# A nanobody interface on a DUF1311 domain-containing protein

The target was a DUF1311 domain-containing protein from Methylobacteriaceae, and its sequence here may represent a single domain. The nanobody's site combined helical surfaces with a leucine-bearing loop.

Target sequence: MRRVLLASLTTLAVLAALPARAESPEGVRHAAWQACLDEAFAEQIRTTSRSFAATKAVSTCRDREEAYLGVLAGSPLLDGEDVTRIRPALVARARDRLMGERRFSAL

Starting nanobody: EVQLVESGGGLVQPGGSLRLSCAASGRISSNTPMAWYRQAPGKGRELVAGIILSGRIIYADSVKGRFTISRDNAKNTLYLQMNSLRPEDTAVYYCVALVDNASGGPVRPGGYYDYWGQGTLVTVSS

Predicted structure:
Amino acid sequence: MRRVLLASLTTLAVLAALPARAESPEGVRHAAWQACLDEAFAEQIRTTSRSFAATKAVSTCRDREEAYLGVLAGSPLLDGEDVTRIRPALVARARDRLMGERRFSAL
Amino acid sequence: EVQLVESGGGLVQPGGSLRLSCAASGRISSNTPMAWYRQAPGKGRELVAGIILSGRIIYADSVKGRFTISRDNAKNTLYLQMNSLRPEDTAVYYCVALVDNASGGPVRPGGYYDYWGQGTLVTVSS
């Protein structure tokens, strides 16, 4: 009597209805950079200071940082000098997030 | 968090004028880069006019001298004044902002992100 068929149809319909938001190229590259930082930091923090782990994470994830900056540099809303000016602040905020500053995401 | 809402589109005859508005809400500052893009049927999105991070204004060659971008920082509103409209100006017009989410959030860490409005349709036809 336990109608399993109703439950399975309901779950399939719910999964099929999930909205997929189109991600901007900026958002995709930013997320990849932050994920790299989180993974690299997690590997280091087990055996090093938080400061060393954050510094190592930034250097380990340089390629993802450069990929994100490259998409920003391609934006018509930023000229070439704009990206150069904002990079130090972006990197410092990423490092500060790993260090546990007030802008830190809830982990 | 950031919302952009365009208005002012409609049907207009060639040679006519329209003024588009984009009301911005959320964390938008006076130096946030903002732009108008458009997408004609069957074509990709193209830049129409923008105010970039330095404050410099840019225009697509096809609209120079006919369109004027401006913003009112007190109202957080971006404008596009479109004069001498042509049938090839027919498109959906989108407002775009490149926002520095400096504080970040649980889902998105701090960084620059594109925000897009839903668009407003402009039809230029006899």

Residues are numbered sequentially along each chain, without an antibody scheme. Initially, the binder's CDR1 and CDR2 met the target loop around Leu77, while CDR3 also reached the helical residues His30, Tyr68 and Arg93. All structures and binding effects described here were computed, and none was measured.

## The target loop and its flanking helices

The first variant combined L53Y and S103D, and the modelled interaction became stronger. In CDR2, Tyr53 kept leucine's backbone hydrogen bond to target Leu77 and its packing against Leu78 and Asp82, while extending to Arg85 and Ile86 in a shifted pose. CDR3 position 103 had no stable contact before or after. The ring's reach was the likelier cause, although the swaps were not separated. Both were carried forward as the running best.

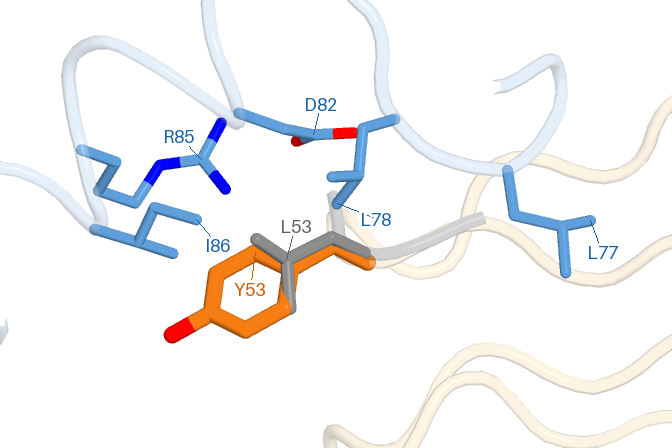
L53Y beside target Leu77, Leu78, Asp82, Arg85 and Ile86, with the superimposed old side chain gray, the new one orange and the target residues blue. Each close-up shows one of several predicted models, with close polar atoms joined by dashes; a bond that most other predictions lack is treated as absent in the text.

Pairing P33T with P109M made the modelled interaction much weaker. Pro33 in CDR1 had rested against target Leu77, and Pro109 in CDR3 had grazed target His30. The variant could not be placed reliably. Losing two prolines may have loosened the binder's loops.

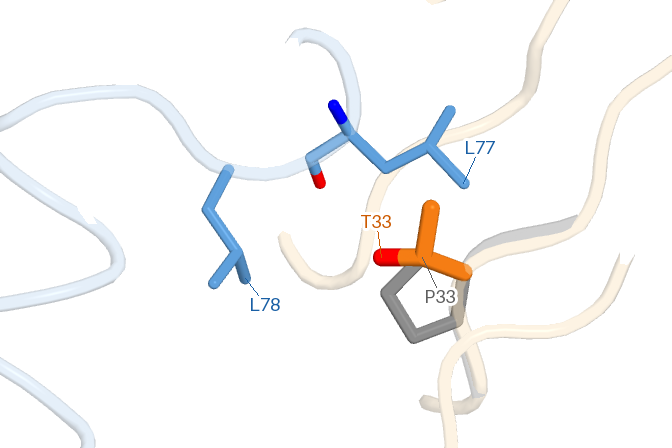
P33T superimposed on the earlier pose, near target Leu77 and Leu78.

With Y53L and V107W, the predicted interaction weakened. Binder Leu53 gave up target Arg85 and Ile86, consistent with a benefit from the ring. In CDR3, Trp107 found no lasting partner where valine had brushed target Arg21.

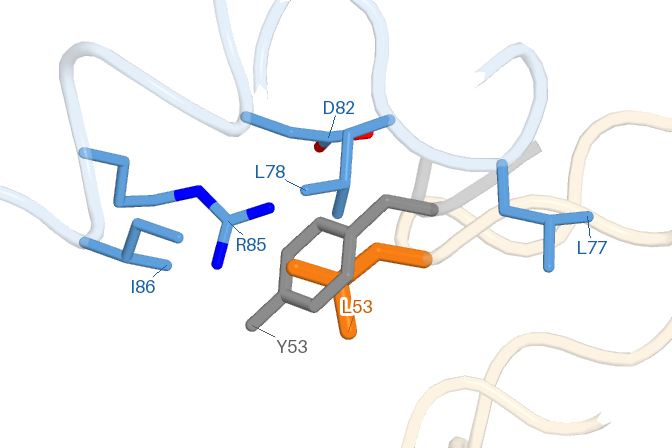
Y53L with target Leu77, Leu78, Asp82, Arg85 and Ile86.

The swaps I52V and G111L also weakened the modelled interaction. The shorter Val52 in CDR2 retained target Leu77 but lost Asp79. In CDR3, Leu111 pressed against target Glu26, His30 and Tyr68, whereas glycine had made only glancing contacts, and the pose moved. Either lost reach or added bulk could have been responsible.

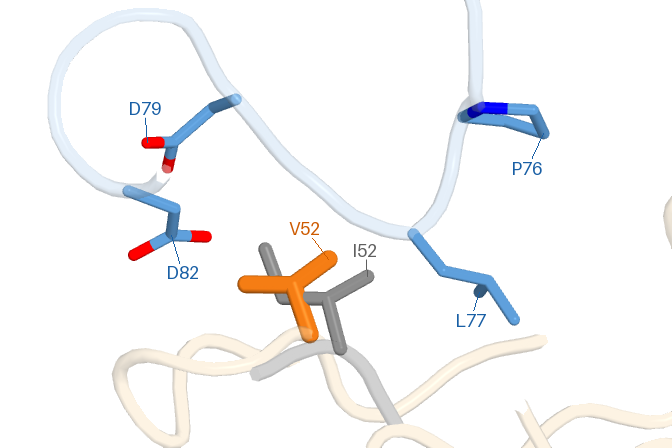
I52V near target Pro76, Leu77, Asp79 and Asp82.

## CDR3 and the surface around target Glu26

A variant carrying A102V and D114Y strengthened the modelled interaction. Binder Asp114 had placed a negative charge near target Glu26. Tyrosine instead packed against target Glu26, Leu72 and Leu77, hydrogen-bonded to Ser75 and the Leu72 backbone, and bonded to Glu26 through its own backbone. Binder Val102 only skimmed target Arg93, against which alanine had packed. Replacing repulsion with a hydrogen-bonding ring probably explained the gain, and both swaps entered the running best.

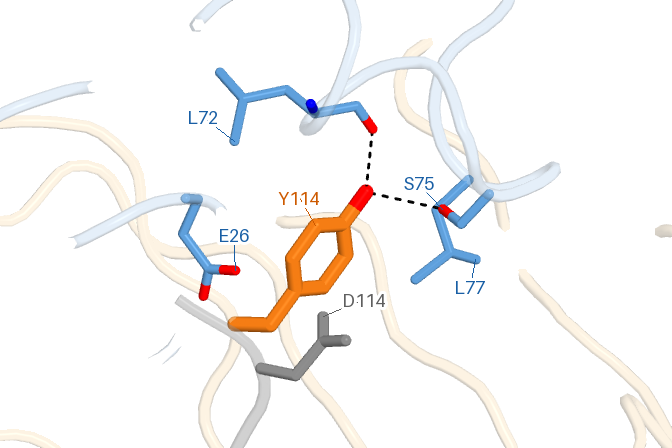
D114Y among target Glu26, Leu72, Ser75 and Leu77.

Together, Y53Q, G111W and Y114K left the predicted interaction far weaker. No dependable pose emerged, so new contacts could not be assigned. The binder had lost two well-packed tyrosines and gained a bulky ring near target His30 and Tyr68, and any of these changes might have mattered.

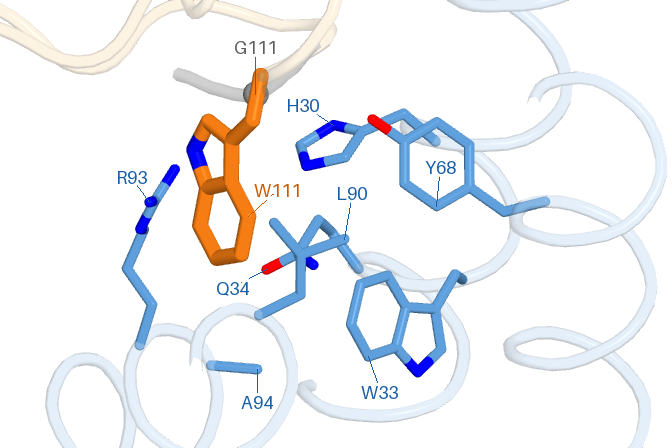
G111W with target His30, Trp33, Gln34, Tyr68, Leu90, Arg93 and Ala94.

After L98F and Y114L, the modelled interaction weakened sharply. In CDR3, Phe98 added target Leu72, Ser75 and Leu77 to leucine's contact with Leu78. Binder Leu114, however, kept only the backbone bond to target Glu26. The added packing apparently could not replace what tyrosine had supplied.

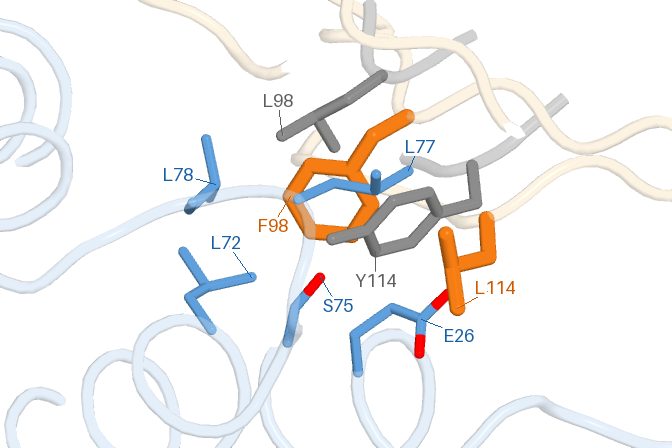
Y114L and L98F beside target Glu26, Leu72, Ser75, Leu77 and Leu78.

The adjacent swaps G110T and G111S produced a weaker modelled interaction. Binder Thr110 kept the backbone bond to target His30 and reached Arg93, while binder Ser111 packed against His30 and bonded to target Tyr68. Binder Tyr113 lost its own bond to His30. The glycines may have allowed a loop shape worth more than the new contacts.

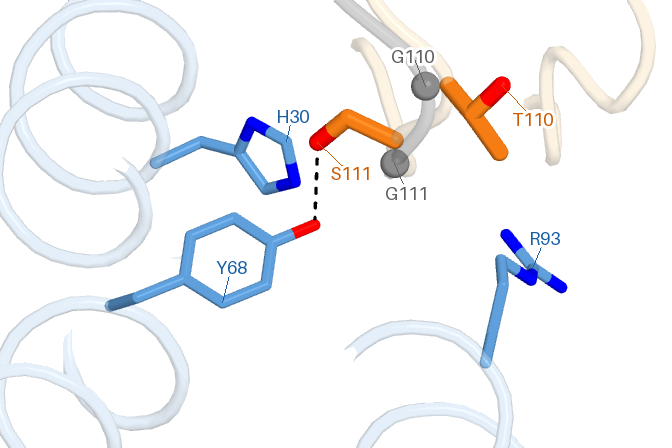
G111S and G110T near target His30, Tyr68 and Arg93.

Y114N alone greatly weakened the predicted interaction. Asparagine hydrogen-bonded to target Glu26 but lost Leu72, Ser75 and Leu77. This isolated the value of binder Tyr114 and suggested that its reach mattered beyond simply being uncharged.

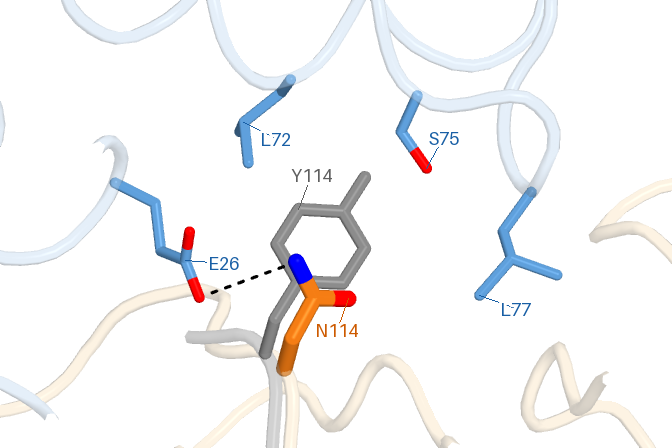
Y114N with target Glu26, Leu72, Ser75 and Leu77.

When P33R accompanied Y114W, the modelled interaction became much weaker. Binder Trp114 packed on the same patch as tyrosine but made none of its hydrogen bonds. Binder Arg33 traded packing on target Leu77 for a bond to its backbone and a salt bridge to Asp82, while approaching the like-charged Arg85. As the pose shifted, binder Tyr53 lost its backbone bond and part of its packing, so either swap could have been costly.

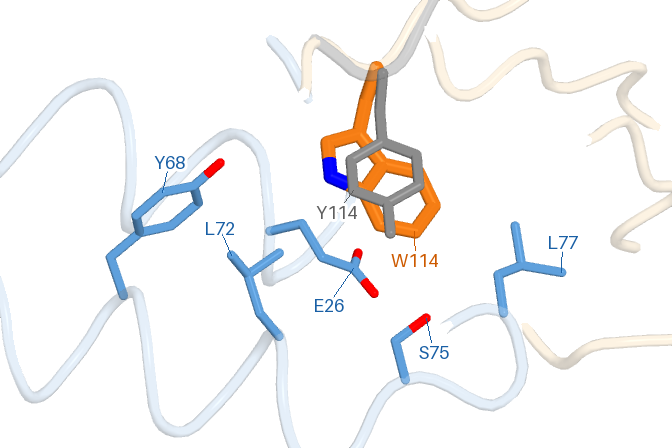
Y114W, with the old binder overlaid on the new pose, beside target Glu26, Tyr68, Leu72, Ser75 and Leu77.

## Charged and peripheral contacts

Introducing D100S and P109S weakened the computed interaction. Binder position 100 lost its salt bridge to target Arg93, and binder position 109 moved from target His30 to Gln34. The missing charge pair was a plausible cause, though it was not tested alone.

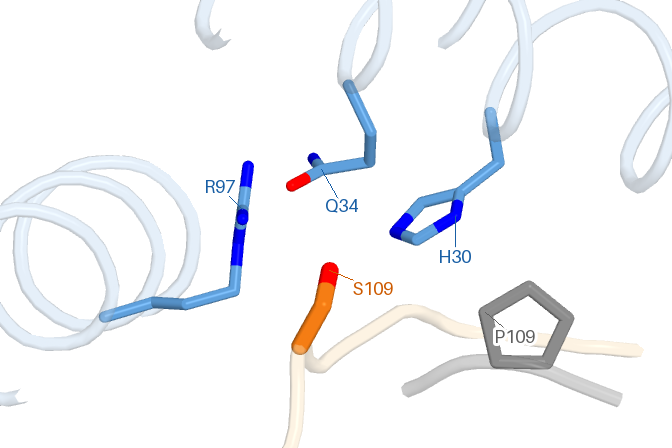
P109S, with the old binder overlaid on the new pose, near target His30, Gln34 and Arg97.

R56S with P109L left the modelled interaction essentially unchanged, and neither swap was kept. In CDR2, position 56 lost a faint contact with target Asp79, while binder Leu109 lay against target Pro19 instead of His30. Neither original contact appeared essential.

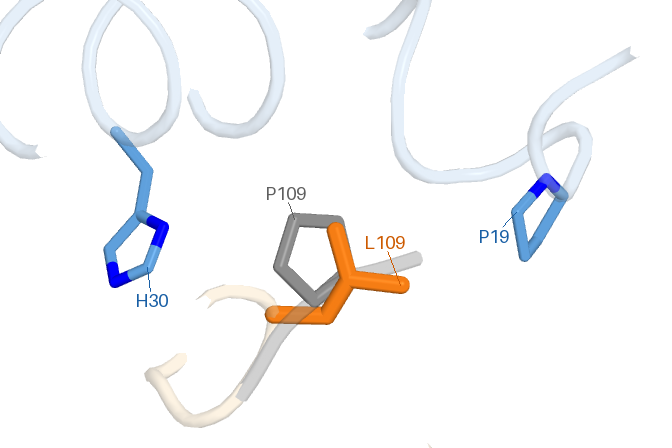
P109L with target Pro19 and His30.

The combination of Y53L and Y114D gave a far weaker predicted interaction. Binder Leu53 no longer reached target Arg85 or Ile86, and binder Asp114 exchanged tyrosine's packing and hydrogen bonds for a like charge beside target Glu26. Both losses agreed with the earlier variants.

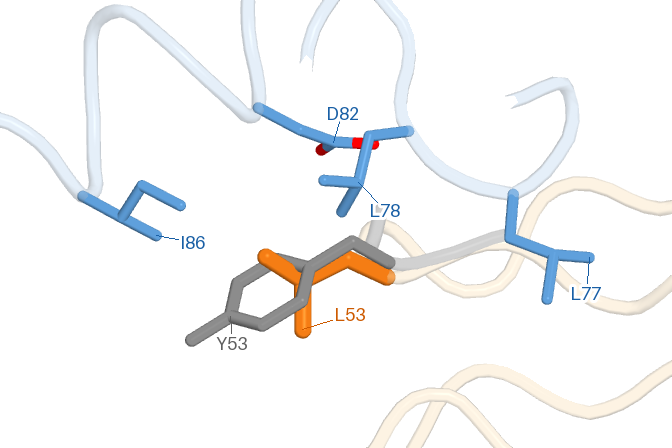
Y53L, with the old binder overlaid on the new pose, beside target Leu77, Leu78, Asp82 and Ile86.

## From target Ser75 to the Arg93 helix

The single swap L98Y made the modelled interaction stronger and joined the running best. Leucine had packed only against target Leu78, whereas tyrosine also covered Glu26, Ser75 and Leu77 and hydrogen-bonded to Glu26. A ring tipped with a hydroxyl seemed to suit this border between leucines and an acid. The pose adjusted, restoring contacts from binder Ile52 and Ser54 to target Asp79 and Asp82, respectively.

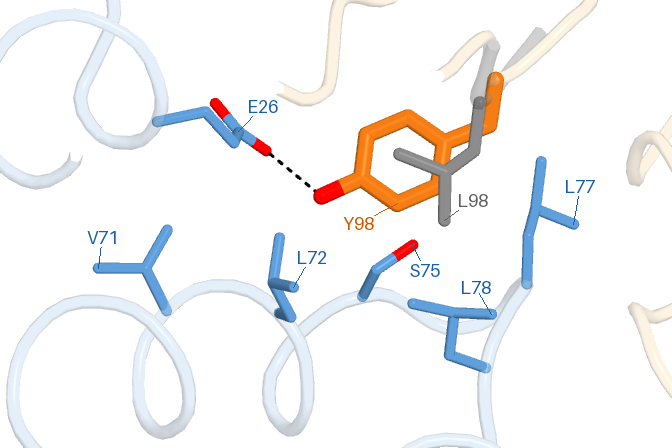
L98Y among target Glu26, Val71, Leu72, Ser75, Leu77 and Leu78.

With I52A, V102A and R108G, the predicted interaction weakened greatly. Binder Ala52 lost target Asp79, as valine had, and the neighbouring Tyr53 and Ser54 lost their respective contacts with target Arg85 and Asp82. Binder Ala102 still met target Arg93, and binder position 108 had no steady partner in either form. Disturbance of CDR2 was the most visible explanation, although glycine may also have loosened CDR3.

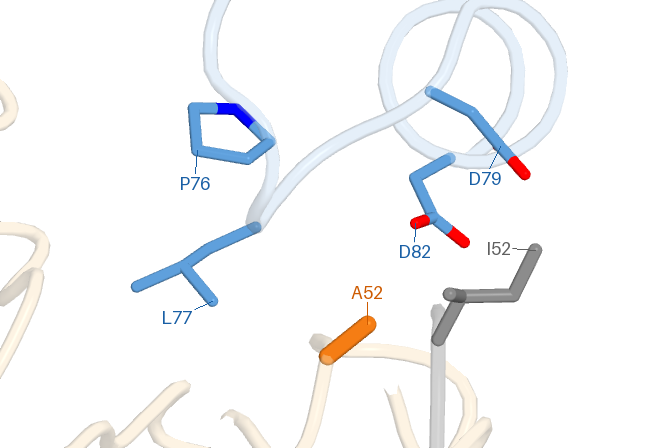
I52A near target Pro76, Leu77, Asp79 and Asp82.

Y98L and Y113T together yielded a weaker modelled interaction. Binder Leu98 held target Leu77 and Leu78 but surrendered Ser75 and the hydrogen bond to Glu26. Binder Tyr113 had by then only brushed target Ser24, and threonine made no stable contact, so the swap at position 98 seemed the likelier cause.

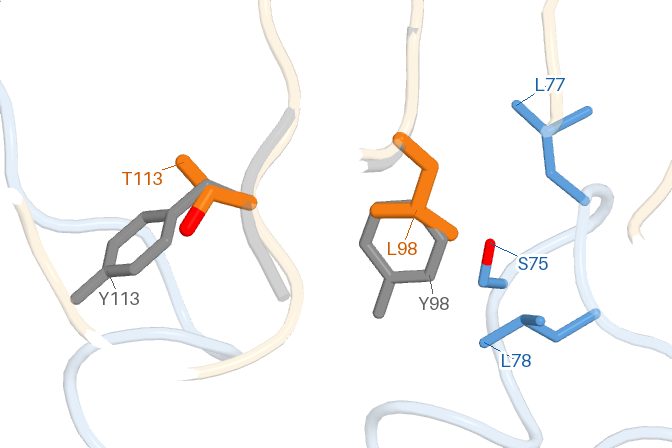
Y98L and Y113T, with the old binder overlaid on the new pose, near target Ser75, Leu77 and Leu78.

Combining V102A, D103E and V107G strengthened the modelled interaction, and all three passed into the running best. Binder Glu103 formed a salt bridge with target Arg93 and lay against Arg97, where the shorter aspartate had found no steady partner. Binder Ala102 kept its Arg93 contact, position 107 remained unengaged, and Gly110 lost its bond to target His30. Glutamate's extra reach probably helped, but its effect was not isolated.

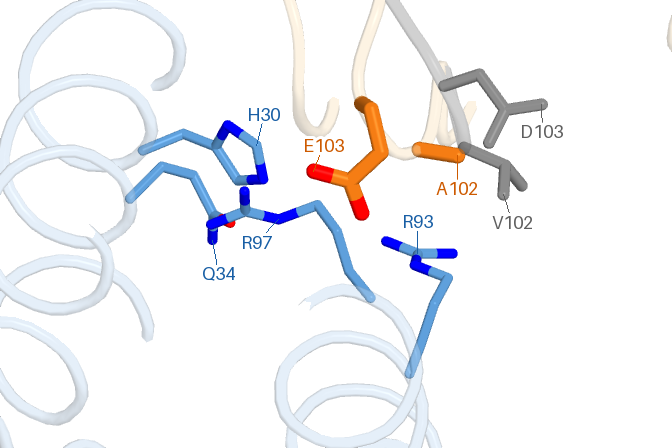
D103E and V102A with target His30, Gln34, Arg93 and Arg97.

Under Y53W and G111H, the predicted interaction grew weaker. Binder Trp53 reproduced tyrosine's contacts. Binder His111 packed against target Glu26, Gly27, His30 and Tyr68, where glycine had only grazed the last two, and binder Glu103 lost target Arg97. The contacts did not clearly explain the outcome.

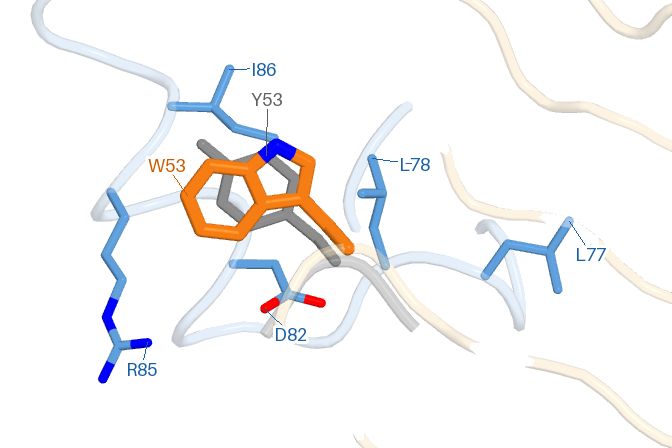
Y53W beside target Leu77, Leu78, Asp82, Arg85 and Ile86.

## The interface as a whole

The overall best design carried L53Y, L98Y, S103E, V107G and D114Y relative to the start. Its modelled interaction was far stronger, and its interface was predicted with confidence.

Final nanobody: EVQLVESGGGLVQPGGSLRLSCAASGRISSNTPMAWYRQAPGKGRELVAGIIYSGRIIYADSVKGRFTISRDNAKNTLYLQMNSLRPEDTAVYYCVAYVDNAEGGPGRPGGYYYYWGQGTLVTVSS

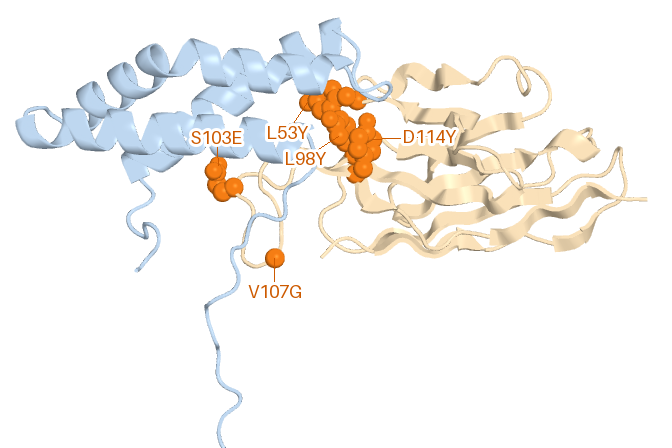
The whole final complex, with the target pale blue, the binder pale orange and side chains that differ from the start as orange spheres.

The predictions favored three binder tyrosines around the target's Leu77 and Leu78: Tyr53 extending to Arg85 and Ile86, Tyr98 linking the leucines to Glu26, and Tyr114 hydrogen-bonding to Ser75. Single swaps supported the latter two. On the less direct evidence of combined swaps, they also favored binder Pro33 and Ile52 against the target loop, and the acidic Asp100 and Glu103 facing target Arg93.

The changes to avoid, by these predictions, were an acid at binder position 114 beside target Glu26, any other tested replacement of that tyrosine, and a shorter side chain at binder position 52. Every variant replacing binder Gly111 also had a weaker modelled interaction, always alongside other swaps, which left glycine the safer choice even where a larger residue touched more of the target.